User: How does a small helical protein grip a surface where greasy side chains, which favor burial, lie among charged groups and exposed backbone, which need polar partners? My target is a carph-isopro domain-containing protein from Neoroseomonas, possibly just one domain of it.

Target: MLDDIHISWIPLGMVLRELVSALGGQRVVAERLGVGVTAVSNWVVRDRVPAQHRLTLWQMALDAGLDWTPPGAEALRDKLRGASEAPEAA

Starting 92-residue minibinder: SEEEEEAEAIFRFMLREVIELLQELEENGVPEEEADEILKDFVKLFVKLVKKNLSKEEIKILKKILKDVPPEEKKFAKMLLEELDEEEEEDD

A model of the two together, with the target as the first chain:
């Protein structure tokens, strides 16, 4: 049972699939980034964004108040968001 | 200090992203002129993220770090400094 495993090791951020859905879906994101929907679909499956589009997606997430950050930026996330209010106990 | 460590971590992350971007552009055969424009847009996005999320004091620390980088990083650091400037013609 995983009920007791809700502790602090669980990541606080969201995965790319959740970000894309929250931004309006793969077609909407593809249009905003100027790429094909298949490219966005591939990124979602791999949970990876090419460097060329990674910052734009991060900006879109920040503008929407979403907690997605690029891989490797998780240690900086709290500082970049002024994150004294981040809910860490979720 | 902790603020210096965090500003340095931000710079290192940004540098890593630029290196990956330039490698992707080269692998895709992007002409230098187009790659330069893409890099400039990339830097502008980084600066937007920094300005929205860091205080003026943290930005000043980041600027100090950018002025004291190894020679191979100076071009990128200069691009960031130029975008981070809030013109007041405040100094030399």
């Amino acid at each position: 049972m995983l009920d007791d495993i809700h502790i602090s090791w669980i990541p606080l951020g969201m995965v790319l699939r959740e970000l894309v859905s929250a931004l309006g879906g793969q077609r909407v994101v593809a249009e905003r980034l100027g790429v094909g929907v298949t490219a966005v679909s591939n990124w979602v499956v791999r949970d990876r964004v090419p460097a060329q589009h990674r910052l734009t997606l991060w900006q879109m997430a920040l503008d929407a108040g979403l907690d997605w950050t690029p891989p490797g930026a998780e240690a900086l996330r709290d500082k970049l968001r002024g994150a004294s209010e981040a809910p860490e106990a979720a | 200090s902790e603020e210096e460590e965090e500003a340095e971590a931000i710079f290192r992350f940004m540098l890593r992203e630029v290196i990956e971007l330039l490698q992707e552009l080269e692998e895709n055969g992007v002409p230098e002129e187009e790659a330069d424009e893409i890099l400039k847009d990339f830097v502008k996005l980084f600066v937007k993220l920094v300005k929205k999320n860091l205080s003026k004091e943290e930005i000043k620390i980041l600027k100090k770090i950018l002025k004291d980088v190894p020679p191979e990083e100076k071009k990128f650091a200069k691009m960031l400094l130029e975008e981070l400037d809030e013109e007041e013609e405040e100094d030399d």

Advisor: It has to cover the greasy parts without stranding polar groups or crowding the surface. The structures and outcomes that follow are all model predictions, untested by experiment.

User: The first mutant has alanine in place of Leu21 and isoleucine in place of Leu25, in the binder's first helix. Leu21 rests on target Gln52, while Leu25 has no steady contact. Any binding benefit?

Advisor: None, the pair is a predicted liability. The mutant has no reliable modelled position on the target. Alanine may leave a gap at Gln52, but either substitution could be responsible.

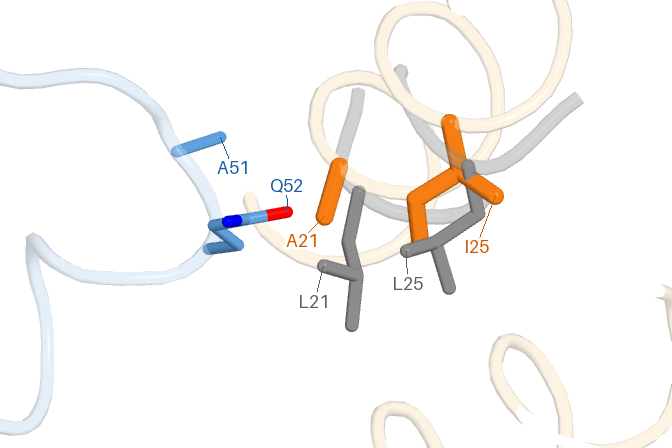
Alanine at binder position 21 and isoleucine at 25 near target Ala51 and Gln52, with old side chains gray, new ones orange and target residues blue. Only one of the repeated predictions is pictured each time, with dashes for its possible hydrogen bonds; the text goes by what most predictions agree on, which may be fewer bonds.

User: Asn53, in the binder's second helix, lies against target Leu80. Is the binder worse with glycine in place of Asn53?

Advisor: No, it is predicted to bind far better, and becomes the best design so far. Glycine only grazes target Lys79, Leu80 and Ala83, but binder Ile10 gains target Ala75 and binder Lys52 gains Leu80, while binder Phe13 loses target Leu76. Removing the side chain may let the helices settle closer.

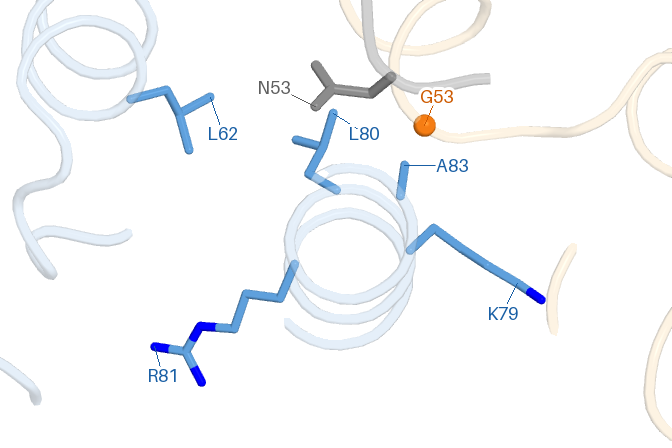
Glycine in place of Asn53, near target Lys79, Leu80 and Ala83.

User: Building on that, say what methionine in place of Gly53 and aspartate in place of Glu58 do. The glycine has little contact, and Glu58, in the third helix, packs and forms a salt bridge with target Lys79.

Advisor: They loosen the predicted interaction. Methionine reaches target Trp58, Leu62 and Leu76, and aspartate keeps the bridge without the packing. The contacts that arrived with glycine disappear, so bulk may wedge the helices apart, though aspartate could share the blame.

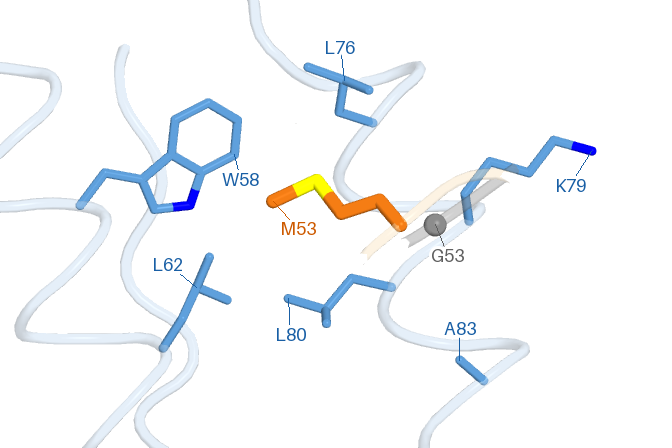
Methionine in place of Gly53, near target Trp58, Leu62 and Leu76.

User: Binder Ala9 just brushes target Ala75. Any benefit from serine in place of Ala9?

Advisor: No predicted benefit, no harm. Serine brushes the same residue, so this spot is probably too peripheral for a hydroxyl to matter.

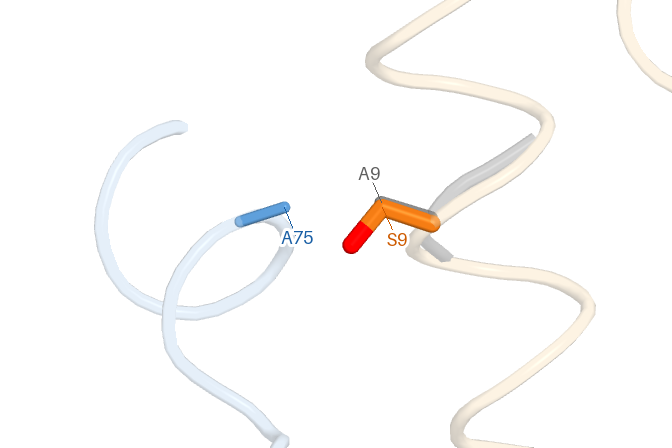
Serine in place of Ala9, beside target Ala75.

User: Binder Ile10 sits on target Ala75 and Leu76, and binder Leu49 on target Trp58. Is binding worse than in the best design so far with phenylalanine in place of Ile10 and valine in place of Leu49?

Advisor: Yes, it is predicted to be far worse, with no dependable bound arrangement. Both remain hydrophobic, so shape is the likely trouble: the ring may be too large, the valine too short, or both.

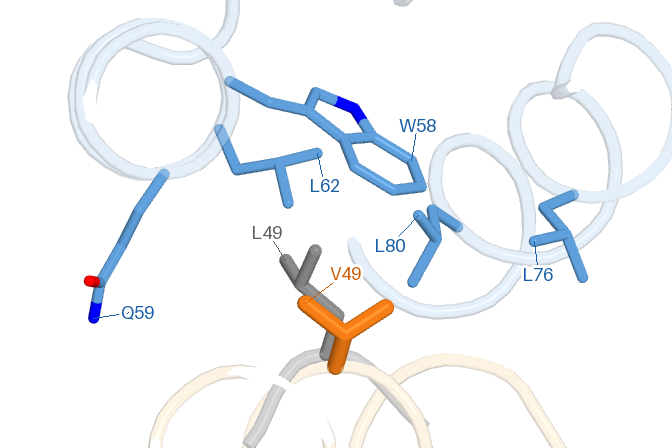
Valine in place of Leu49, near target Trp58, Gln59 and Leu62.

User: Binder Phe13 nestles against target Trp58, Pro70, Gly72 and Ala73. What does aspartate in place of Phe13 do?

Advisor: It greatly loosens the predicted interaction, leaving no trustworthy placement. Aspartate presumably forfeits the ring's broad packing and brings a charge into a nonpolar hollow, where shedding water is costly.

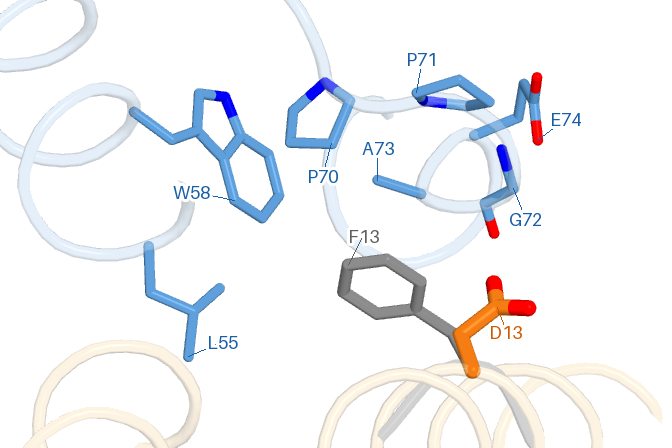
Aspartate in place of Phe13, with the mutant laid onto the earlier design's pose near target Trp58, Pro70, Gly72 and Ala73.

User: Binder Glu17 leans on target Arg54 and forms a salt bridge with it. Any gain from glutamine in place of Glu17?

Advisor: Neither gain nor harm is predicted. Glutamine hydrogen-bonds to Arg54, which suggests a neutral polar partner suffices here.

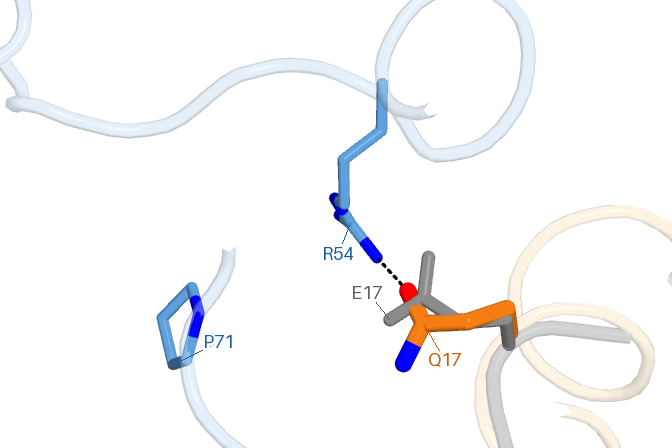
Glutamine in place of Glu17, near target Arg54 and Pro71.

User: Binder Phe42, in the second helix, covers target Leu55, while Gly53 skims the target near Leu80. Is the binder worse with glutamine in place of both Phe42 and Gly53?

Advisor: Yes, far worse in the prediction. Gln42 hydrogen-bonds to the backbone of target Gln52, and Gln53 meets Leu80. Binder Glu24 loses its bond to that backbone, and the contacts gained with glycine vanish again. That fits crowding at 53, but neither substitution is isolated.

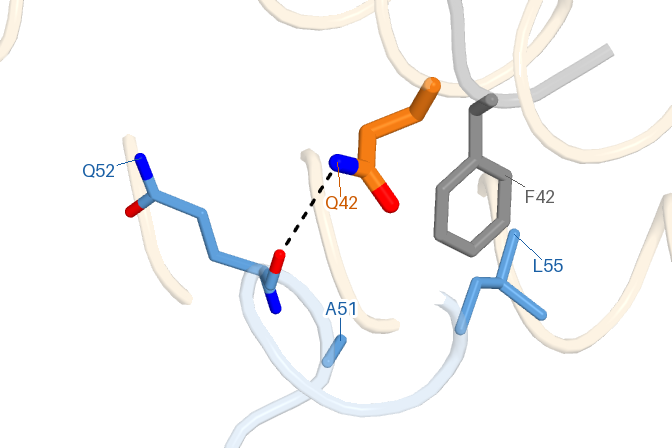
Glutamine in place of Phe42, near target Ala51, Gln52 and Leu55.

User: Binder Lys52 forms a salt bridge with target Asp63 and lies on Leu80. Say what arginine in place of Lys52 does.

Advisor: Nothing notable; the predicted interaction holds. Arginine, also long and positive, keeps both contacts. Binder Phe13 slips off target Pro70 at no evident cost.

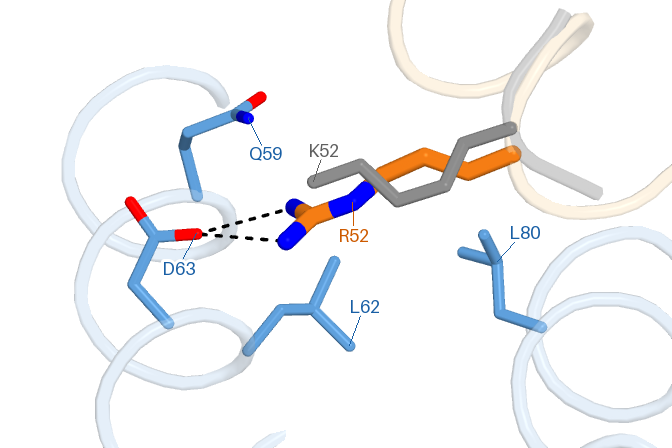
Arginine in place of Lys52, near target Asp63 and Leu80.

User: Any benefit from leucine in place of Lys52, the same partner of Asp63 and Leu80?

Advisor: No benefit and no harm, as modelled. The bridge goes, and leucine only grazes target Leu80 and Ala83. The charge pair seems to add little, perhaps because water competes for it.

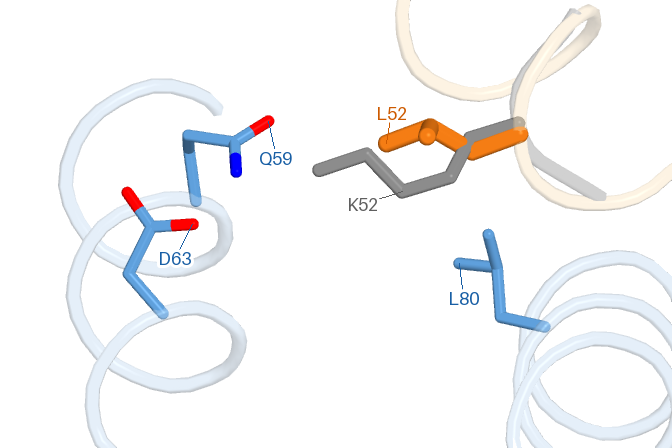
Leucine in place of Lys52, near target Asp63 and Leu80.

User: Binder Leu21 rests on target Ala51 and Gln52. Binder Glu24 lies against Pro50 and Ala51 and hydrogen-bonds to the backbone of Ala51 and Gln52. Is binding worse with tyrosine in place of Leu21 and methionine in place of Glu24?

Advisor: Yes, it is expected to be far worse. Both new residues pack only on Gln52. Methionine cannot replace the backbone bonds, and tyrosine may fit this loop poorly, though their shares are unclear from this pair.

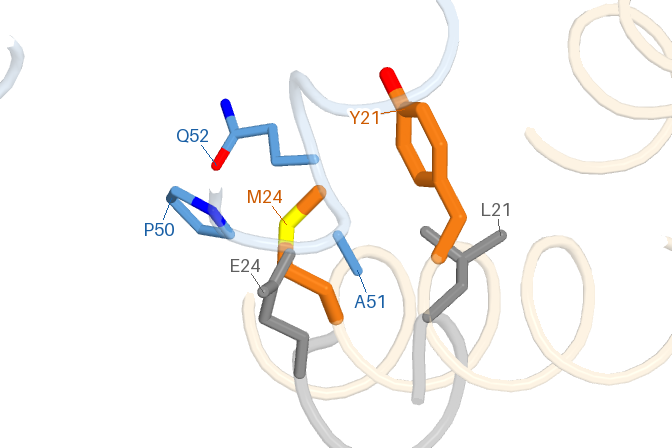
Methionine at binder position 24 and tyrosine at 21, near target Pro50, Ala51 and Gln52.

User: What about methionine in place of Glu20, which pairs with target Arg54, with phenylalanine in place of Glu24, which bonds to the target loop?

Advisor: They loosen the predicted interaction severely. Methionine hardly reaches target Ala51 and Arg54, and phenylalanine rests on Gln52. The salt bridge and backbone bonds go together, and greasy contact apparently cannot compensate.

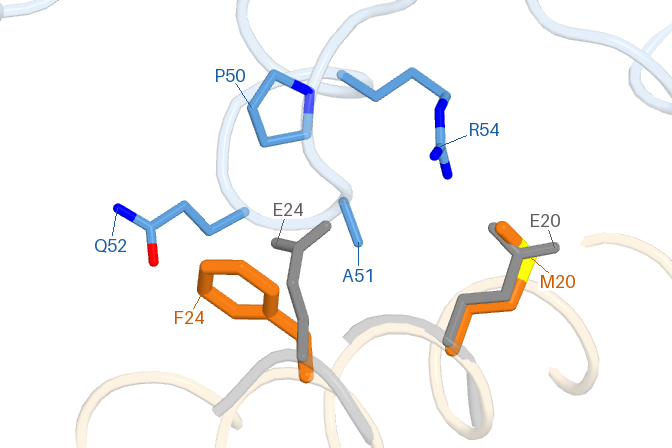
Phenylalanine at binder position 24 and methionine at 20, near target Ala51, Gln52 and Arg54.

User: Binder Lys48 has only glancing contact with target Gln59. Any benefit from leucine in place of Lys48?

Advisor: None predicted, and no harm. Leucine is equally distant, so it probably has little to bury.

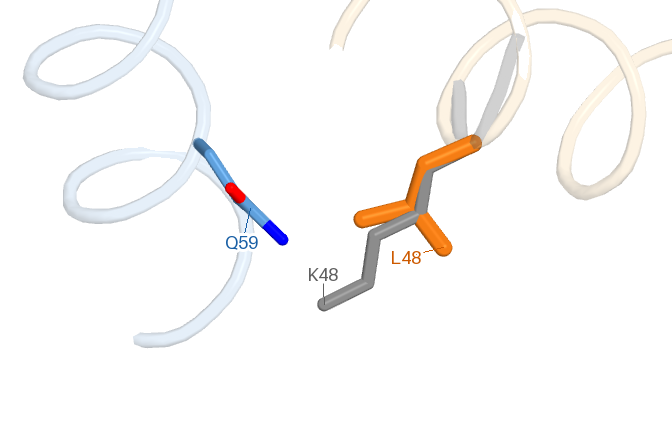
Leucine in place of Lys48, beside target Gln59.

User: Take serine in place of Glu24 and valine in place of Phe42, the binder residues on the target's loop backbone and Leu55 respectively. Is that worse than the best design so far?

Advisor: Yes, it is predicted to bind worse. Serine and binder Asn28 hydrogen-bond to target Gln52, and valine still meets Leu55, but the backbone bonds are gone. Serine may be too short to make them, although valine could contribute to the loss.

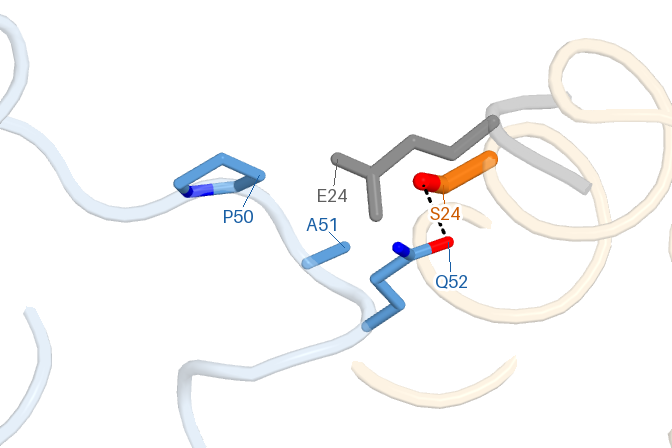
Serine in place of Glu24, near target Pro50, Ala51 and Gln52.

User: Say what methionine in place of Glu24, the loop's hydrogen-bond partner, does alone.

Advisor: It loosens the predicted interaction. Methionine packs on target Gln52, giving up Pro50, Ala51 and the backbone bonds. This isolates Glu24 as valuable, probably because its carboxylate satisfies exposed backbone NH groups. The larger loss with Tyr21 included suggests the tyrosine does harm too.

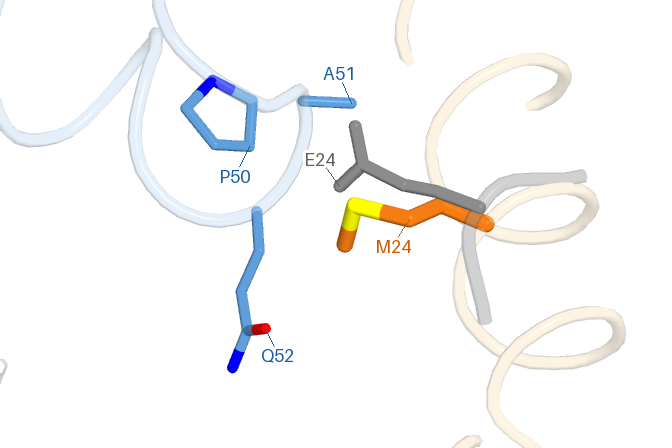
Methionine in place of Glu24, near target Pro50, Ala51 and Gln52.

User: Binder Lys48 skims target Gln59, and Leu54, in a binder loop, lies on target Lys79. Any benefit from proline in place of Lys48 and phenylalanine in place of Leu54?

Advisor: None, they are a predicted liability. Each keeps its predecessor's contact, though binder Glu58 stops packing on Lys79 and Phe13 leaves target Pro70. Proline may distort the second helix, or the ring may displace Glu58; the contacts don't settle which.

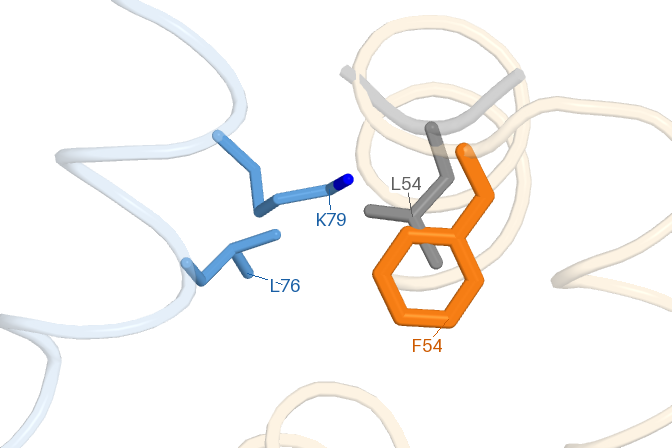
Phenylalanine in place of Leu54, near target Leu76 and Lys79.

User: Is the binder worse with lysine in place of Ile10, which covers target Ala75 and Leu76?

Advisor: Yes, far worse by prediction, and no convincing complex emerges. Lysine likely brings charge onto a greasy patch, near the like-charged target Lys79.

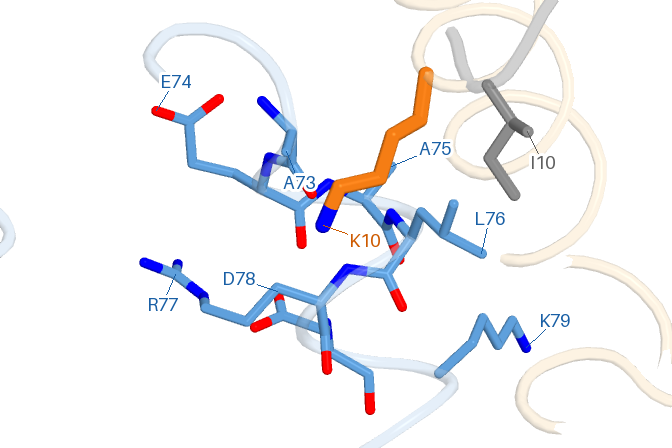
Lysine in place of Ile10, with the mutant laid onto the earlier design's pose near target Ala75, Leu76 and Lys79.

User: Binder Phe42 and Phe46 both press on target Leu55. What do asparagine in place of Phe42 and leucine in place of Phe46 do?

Advisor: They tighten the predicted interaction, making this the best design so far. Asparagine hydrogen-bonds to the backbone of target Gln52, leucine keeps Leu55 covered, and binder Phe13 and Val50 gain target Leu76. Smaller side chains may allow closer seating, though neither earns the credit alone. Gln42 makes the same bond in a mutant that fares badly, so that bond is no guarantee.

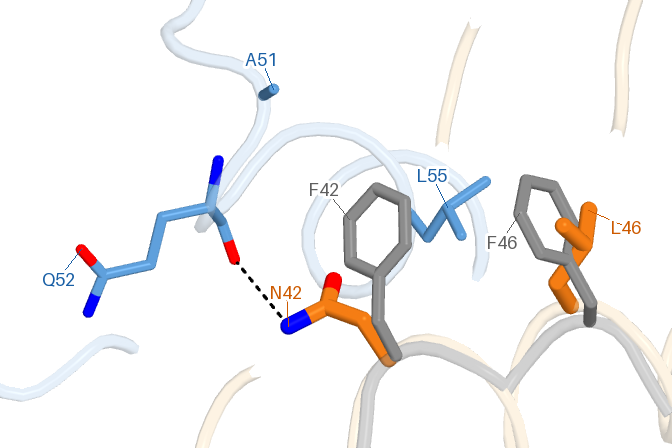
Asparagine at binder position 42 and leucine at 46, near target Ala51, Gln52 and Leu55.

User: In that design, binder Glu17 pairs with target Arg54, and Glu24 lies on Pro50 and Ala51, bonding to the Ala51 backbone. Any benefit from arginine in place of Glu17 and aspartate in place of Glu24?

Advisor: None, they are a large predicted liability. Aspartate keeps the backbone bond but loses Pro50. Arginine reaches target Leu55 but puts its positive charge near Arg54. Repulsion is a plausible cause, though the shorter acid may also cost something.

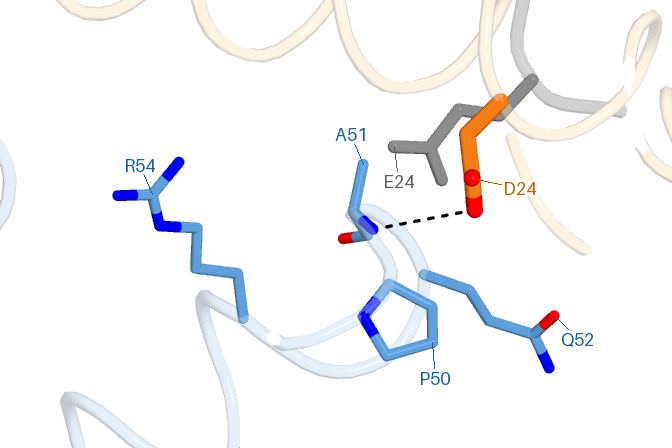
Aspartate in place of Glu24, near target Pro50, Ala51 and Arg54.

User: Which design is best overall, and what does this target want?

Advisor: The best carries glycine in place of Asn53, asparagine in place of Phe42 and leucine in place of Phe46. It is predicted to bind far better than the start, with a confidently modelled interface.

Final design: SEEEEEAEAIFRFMLREVIELLQELEENGVPEEEADEILKDNVKLLVKLVKKGLSKEEIKILKKILKDVPPEEKKFAKMLLEELDEEEEEDD

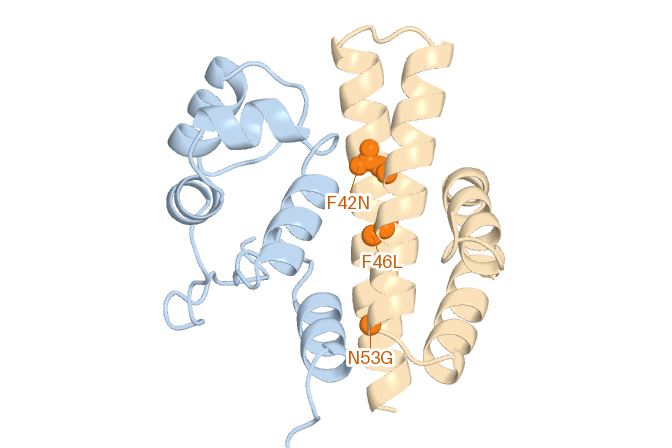
The whole final complex, with the target pale blue, the binder pale orange and side chains that differ from the start as orange spheres.

The predictions favor a closely fitted hydrophobic center: binder Phe13 against target Leu55, Trp58, Gly72, Ala73 and Leu76, and binder Ile10 on Ala75 and Leu76. Binder Leu45, Leu46, Leu49 and Val50 extend that cover. Glycine is favored at binder position 53, apparently because room is scarce near target Leu80.

At the target's Pro50 to Gln52 loop, they favor binder Glu24 for backbone hydrogen bonding, Leu21 for packing, and Asn42 in combination with Leu46. Target Arg54 is met by binder Glu20 and an acid or neutral amide at 17. Binder positions 9, 48 and 52 tolerate the single substitutions tried.

They argue against charge at binder positions 10 and 13 and a greasy residue at 24. Less certainly, since these come only in pairs, they disfavor bulk at 53, resizing at 10, 21 or 49, proline in the second helix, and a positive charge facing target Arg54.